# Side-chain replacements in a minibinder against a HepT-like domain-containing protein

The starting design was a 69-residue minibinder that laid two helices and their neighbouring loops against a HepT-like domain-containing protein. All structures and binding outcomes here were computed, not measured.

Target sequence: MANVKDKIFAELDNIERVLIELKKAKNRKTKELVVLVGIGAFLQNIYTGMENIIKQFLLHQNIPIPESSTWHKDLLNLAVERNIISKKTYDRIGKYLVFRHFFAHAYGFLIDEKKLKPLMEDISKDYSEFKGEINQYLLKLKE

Starting binder: PPLFETEEEMIRAIMDLLDELIAQIRRAPGDETAKLGLRIAVRNLGDEHEALDEPLARFARENPDVLSD

The binder's opening loop and first helix covered a largely hydrophobic target surface, running from loop residues Tyr107 and Phe109 to helical Leu33, Val34 and Val37. Its second helix crossed target Phe42, Gln44 and Asn45. Salt bridges joined binder Asp31 to target Arg28 and binder Glu48 to target Arg100.

Each round made replacements in the parent, the best binder up to that point.

## Round 1: Gln24→Glu

Gln24, in the binder's first helix, hydrogen-bonded to the backbone of target Leu33 and Val34. The variant was predicted to bind more weakly and was dropped. Glutamate kept both bonds but placed a negative charge near target Glu32, a likely source of repulsion.

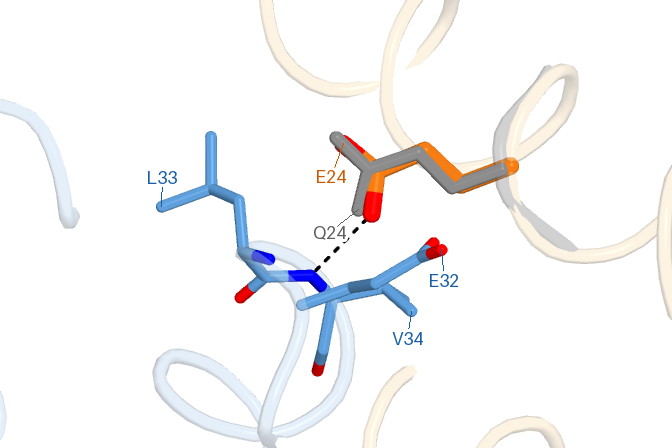
Gln24→Glu, with the old side chain gray, the new one orange, and target Glu32, Leu33 and Val34 blue. In every panel, a dashed line is a polar contact in that particular model; the text follows the consensus of the predictions, so the two can differ.

## Round 2: Ala41→His

Binder Ala41, in the second helix, only grazed the target's Val37 and Ala41. Predicted affinity increased, and this variant became the parent. Histidine rested against target Val37 and Phe103 and hydrogen-bonded to the Tyr107 backbone. Filling this space probably outweighed losses elsewhere, including hydrogen bonds from binder Gln24 and His49.

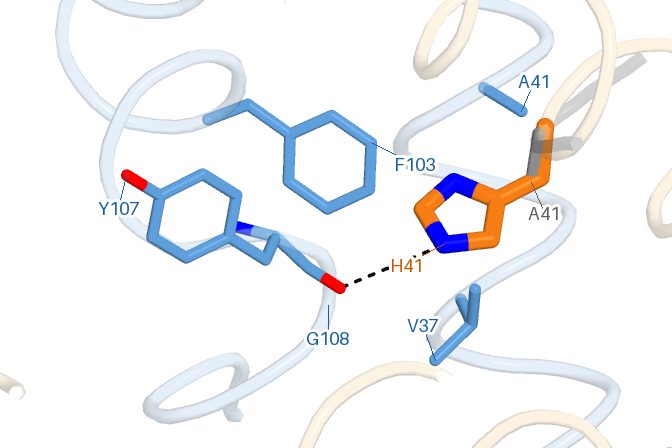
Ala41→His amid target Val37, Phe103 and Tyr107.

## Round 3: Glu48→Arg

Glu48, ending the binder's second helix, paired with target Arg100 and touched Ala104. Reversing its charge left predicted affinity about the same, so the parent stayed. Arginine hydrogen-bonded to target His105 and the Ala104 backbone, perhaps offsetting the loss of the salt bridge and of bonds from binder Asn44 and His49.

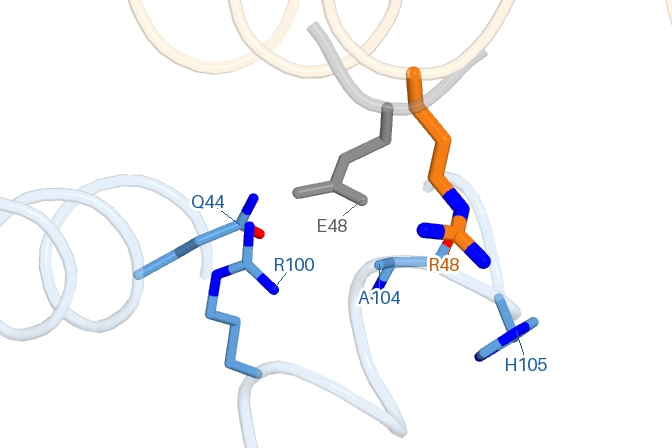
Glu48→Arg beside target Arg100, Ala104 and His105.

## Round 4: Leu17→Phe

Leu17, midway along the binder's first helix, lay against target Gly108 and Phe109. The variant scored level with the parent and was not kept. The ring also reached target Leu33 and Val37, while binder Asn44 lost its hydrogen bond. Extra bulk apparently fitted without net benefit.

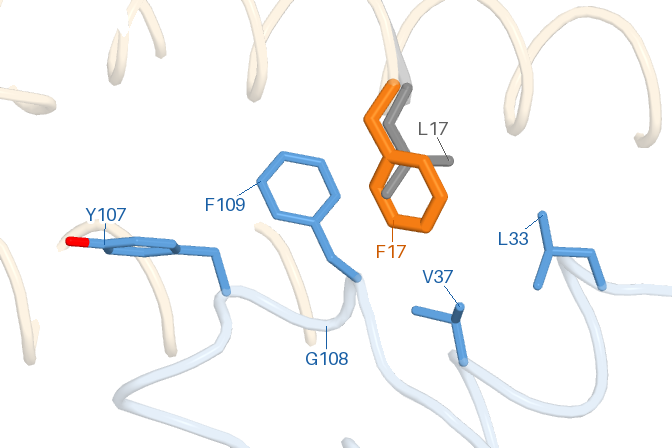
Leu17→Phe with target Leu33, Val37, Gly108 and Phe109.

## Round 5: Leu17→Ile and Asp31→Trp

Binder Leu17 touched target Gly108 and Phe109, while Asp31, in the loop between the binder's interface helices, paired with target Arg28. The variant scored far below the parent. Isoleucine lost target Gly108, tryptophan spread over target Arg28, Glu32, Val34 and Val35, and binder His41 lost its hydrogen bond. Either isoleucine's branching near the backbone or tryptophan's bulk may have disturbed the fit.

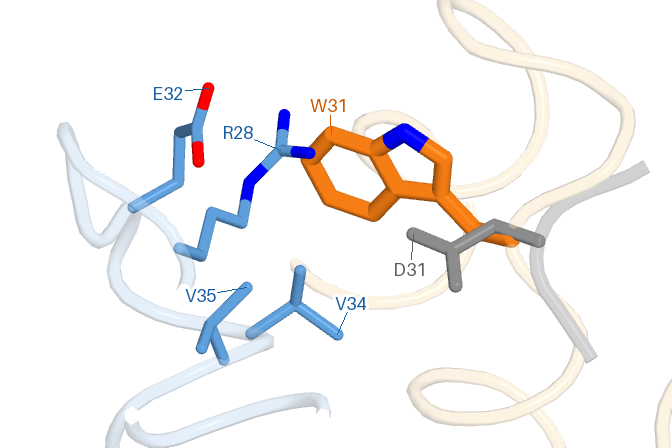
Asp31→Trp near target Arg28, Glu32, Val34 and Val35.

## Round 6: His41→Tyr and Asn44→Asp

In the binder's second helix, His41 met target Val37, Phe103 and Tyr107, and Asn44 hydrogen-bonded to target Gln44. Predicted binding hardly moved, and the parent was retained. Tyrosine reproduced histidine's contacts and aspartate kept the bond to Gln44, which probably explained the tie.

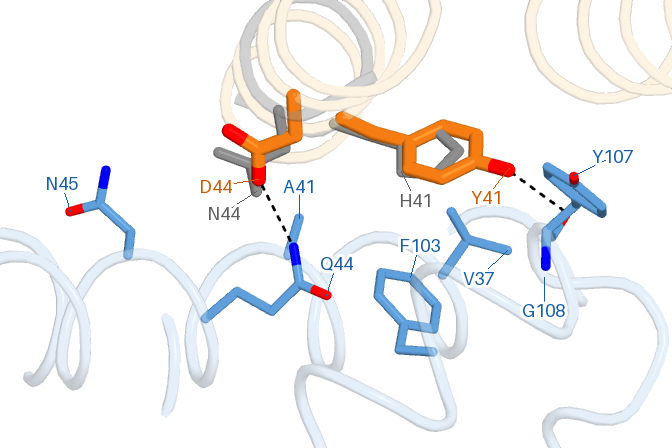
His41→Tyr and Asn44→Asp with target Val37, Gln44, Phe103 and Tyr107.

## Round 7: Phe4→Ile and Leu17→Arg

Phe4, in the binder's opening loop, leaned on target Tyr107 and Phe109, and binder Leu17 covered target Gly108 and Phe109. The pair scored on a par with the parent and was set aside. Isoleucine made no lasting contact, whereas arginine lay along target Leu33 and Phe109, presumably using its hydrocarbon stem. Binder His41 also lost its hydrogen bond. The contacts did not explain why these losses cost so little.

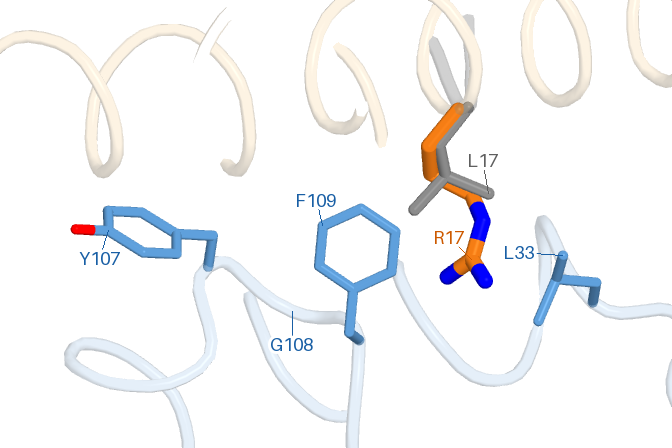
Leu17→Arg beside target Leu33, Gly108 and Phe109.

## Round 8: Glu20→Val

Glu20, in the binder's first helix, had no persistent contact with the target. Predicted affinity was essentially unchanged, and the parent stood. Valine found no partner either, suggesting that the position contributed little to the interface.

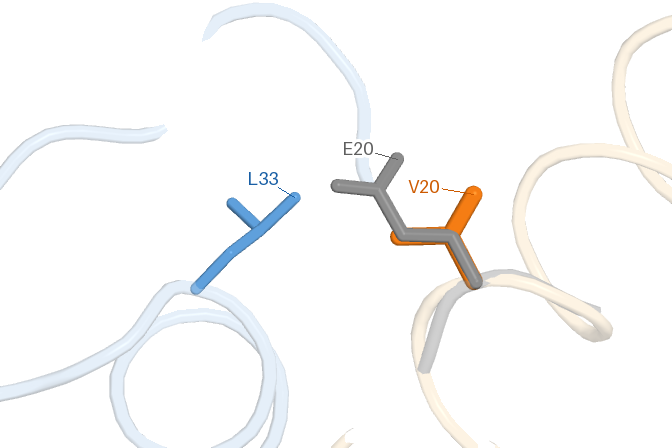
Glu20→Val with target Leu33.

## Round 9: Ile25→Thr

Ile25, late in the binder's first helix, rested on target Val34. The replacement made no appreciable difference to predicted binding and was not adopted. Threonine merely brushed Val34, so the original contact was probably dispensable.

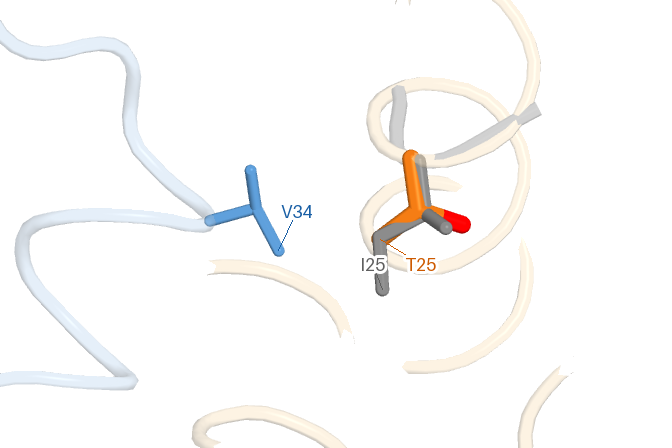
Ile25→Thr next to target Val34.

## Round 10: Ile14→Leu and Leu21→Asp

In the binder's first helix, Ile14 touched target Tyr107, and Leu21 nestled among target Leu33, Val34 and Val37. Predicted affinity decreased sharply. Binder Leu14 shifted to target Phe109, Asp21 retained only target Val34, and binder Phe4, Leu17 and His41 lost contacts. A charge pressed into a hydrophobic patch was the likeliest cause, although neither replacement was tried alone.

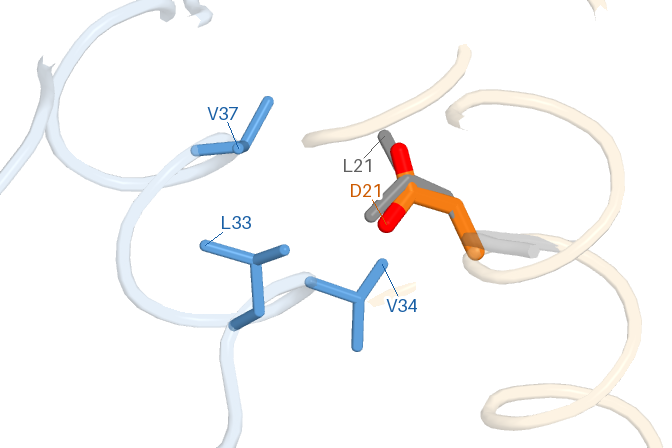
Leu21→Asp facing target Leu33, Val34 and Val37.

## Round 11: His41→Tyr

Binder His41 sat against target Val37 and Phe103 and bonded to the Tyr107 backbone. Tyrosine alone scored about even with the parent, which stayed. It preserved all those interactions, although binder Leu45 slipped off target Tyr107. Either polar aromatic ring seemed to suit the site.

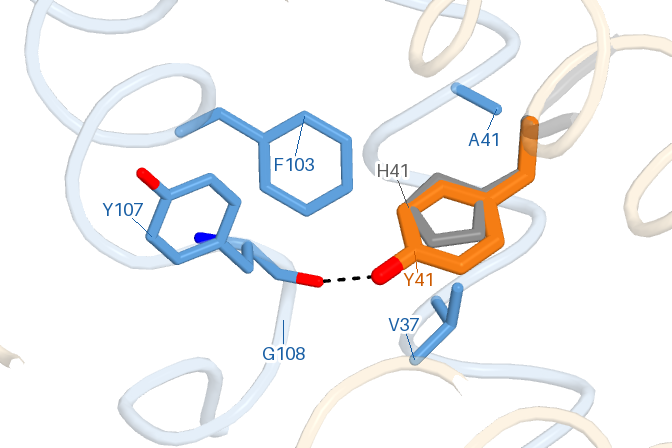
His41→Tyr among target Val37, Phe103 and Tyr107.

## Round 12: Gln24→Arg and Asp31→Gln

Binder Gln24 hydrogen-bonded to the backbone of target Val34, and binder Asp31 paired with target Arg28. Together the replacements were predicted to weaken binding. Both new residues engaged target Glu32, arginine through a salt bridge and glutamine through a hydrogen bond. These links were apparently a poor trade for the originals, though neither replacement could be singled out.

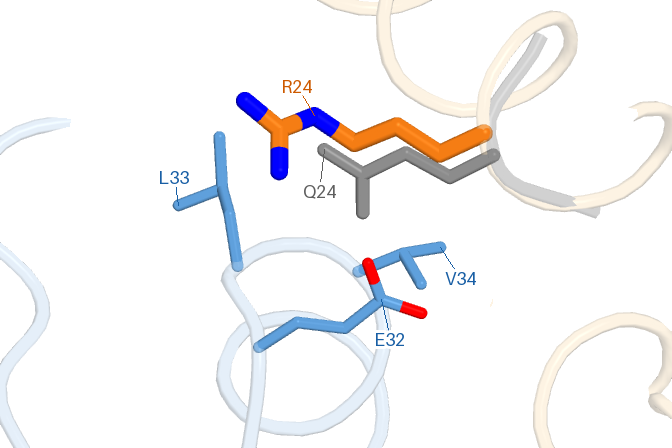
Gln24→Arg with target Glu32, Leu33 and Val34.

## Round 13: His41→Gln and Glu48→Tyr

Binder His41 bonded to the backbone of target Tyr107, while binder Glu48 paired with target Arg100. This variant scored below the parent. Glutamine still touched target Val37 and Phe103 but lacked the backbone bond. Tyrosine met target Gln44, Ala104 and Tyr107, and binder His49 lost its contacts. Losing the ring at position 41 or crowding His49 could have been responsible.

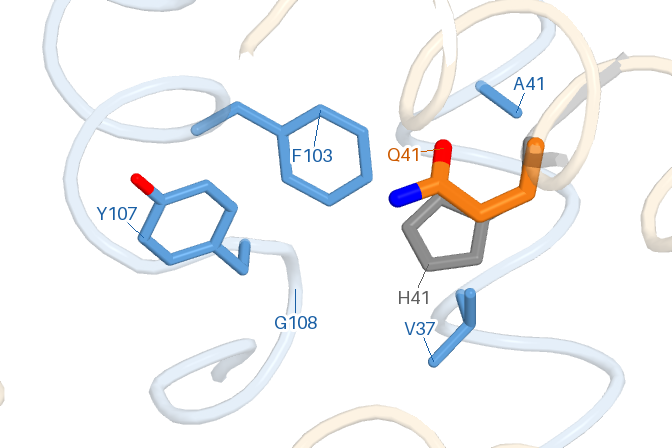
His41→Gln near target Val37, Phe103 and Tyr107.

## Round 14: Ile14→Val and Ile40→Met

Binder Ile14 touched target Tyr107, and Ile40, in the binder's second helix, lay across target Ala41, Phe42 and Asn45. The variant was predicted to bind more tightly and became the parent. Valine kept target Tyr107, methionine kept target Phe42 and Asn45, and binder Asn44 gained a hydrogen bond to that same asparagine. The pair may have let the helices settle more favorably, but their separate contributions were unknown.

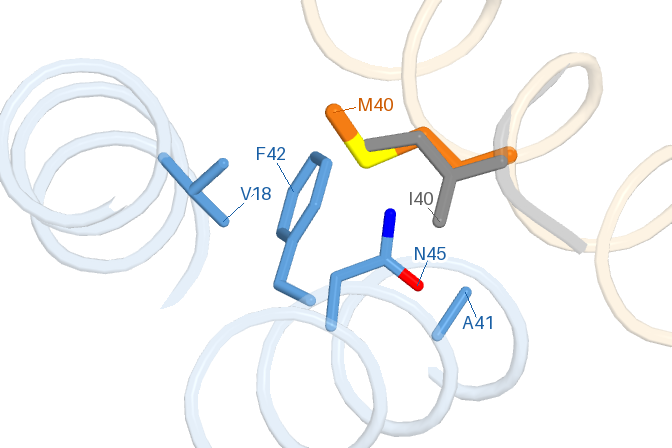
Ile40→Met beside target Ala41, Phe42 and Asn45.

## Round 15: Gly37→Lys

Gly37, in the binder's second helix, made only glancing contact with target Gly38, Ala41 and Phe42. The variant was predicted to bind far more weakly. It could not be placed reliably on the target, so its contacts were unknown. The facing helices probably ran too close to admit a long, charged side chain.

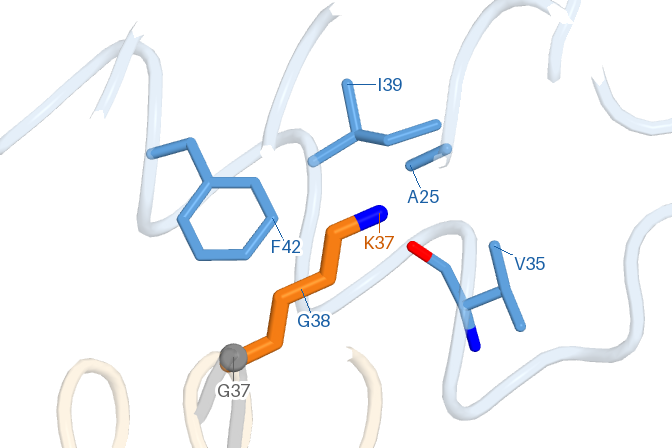
Gly37→Lys overlaid on the parent's pose, near target Val35, Gly38 and Phe42.

## Round 16: Asp31→Ser and Met40→Leu

Binder Asp31 paired with target Arg28, and binder Met40 touched target Phe42 and Asn45. Predicted affinity held roughly steady, so the parent remained. Serine scarcely reached Arg28, leucine kept only Phe42, and binder Thr33 gained contact with target Ala25. The salt bridge seemed dispensable, at least in this combination.

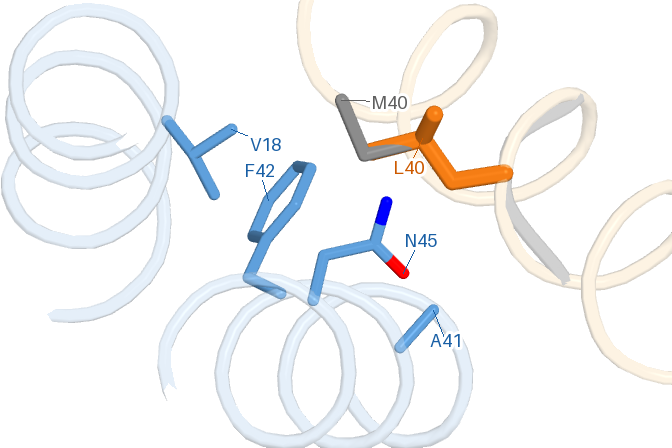
Met40→Leu with target Ala41, Phe42 and Asn45.

## The design with Ile14→Val, Ile40→Met and Ala41→His

The best design came from round 14 and carried Ala41→His forward from round 2. It scored far above the start, with a confidently predicted interface.

Final binder: PPLFETEEEMIRAVMDLLDELIAQIRRAPGDETAKLGLRMHVRNLGDEHEALDEPLARFARENPDVLSD

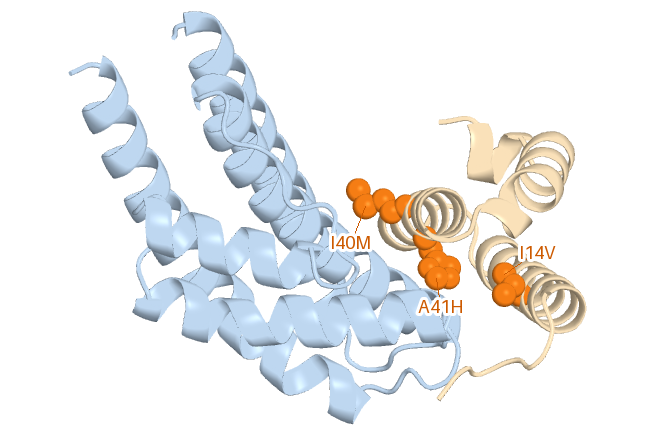
The final complex, with the target pale blue, the binder pale orange and the replaced side chains as orange spheres.

## What this target wants from a binder

The predictions favored hydrophobic cover over target Leu33, Val34, Val37, Tyr107 and Phe109, supplied partly by binder Val14, Leu17 and Leu21. At binder position 41 they favored histidine or tyrosine, reaching target Val37, Phe103 and the Tyr107 backbone. Binder Met40, against target Phe42, was favored together with Val14. Among the binder's polar contacts, position 24 did best with neutral glutamine, while position 48 accepted either charge. Positions 20 and 25 were indifferent to the replacements tried.

The predictions argued against a long side chain in place of binder Gly37, a negative charge beside target Glu32 and, on the evidence of a paired replacement, a charge at binder position 21. They also disfavored combining Ile17 with Trp31, Arg24 with Gln31, or Gln41 with Tyr48 in the binder, even though each pair made new contacts.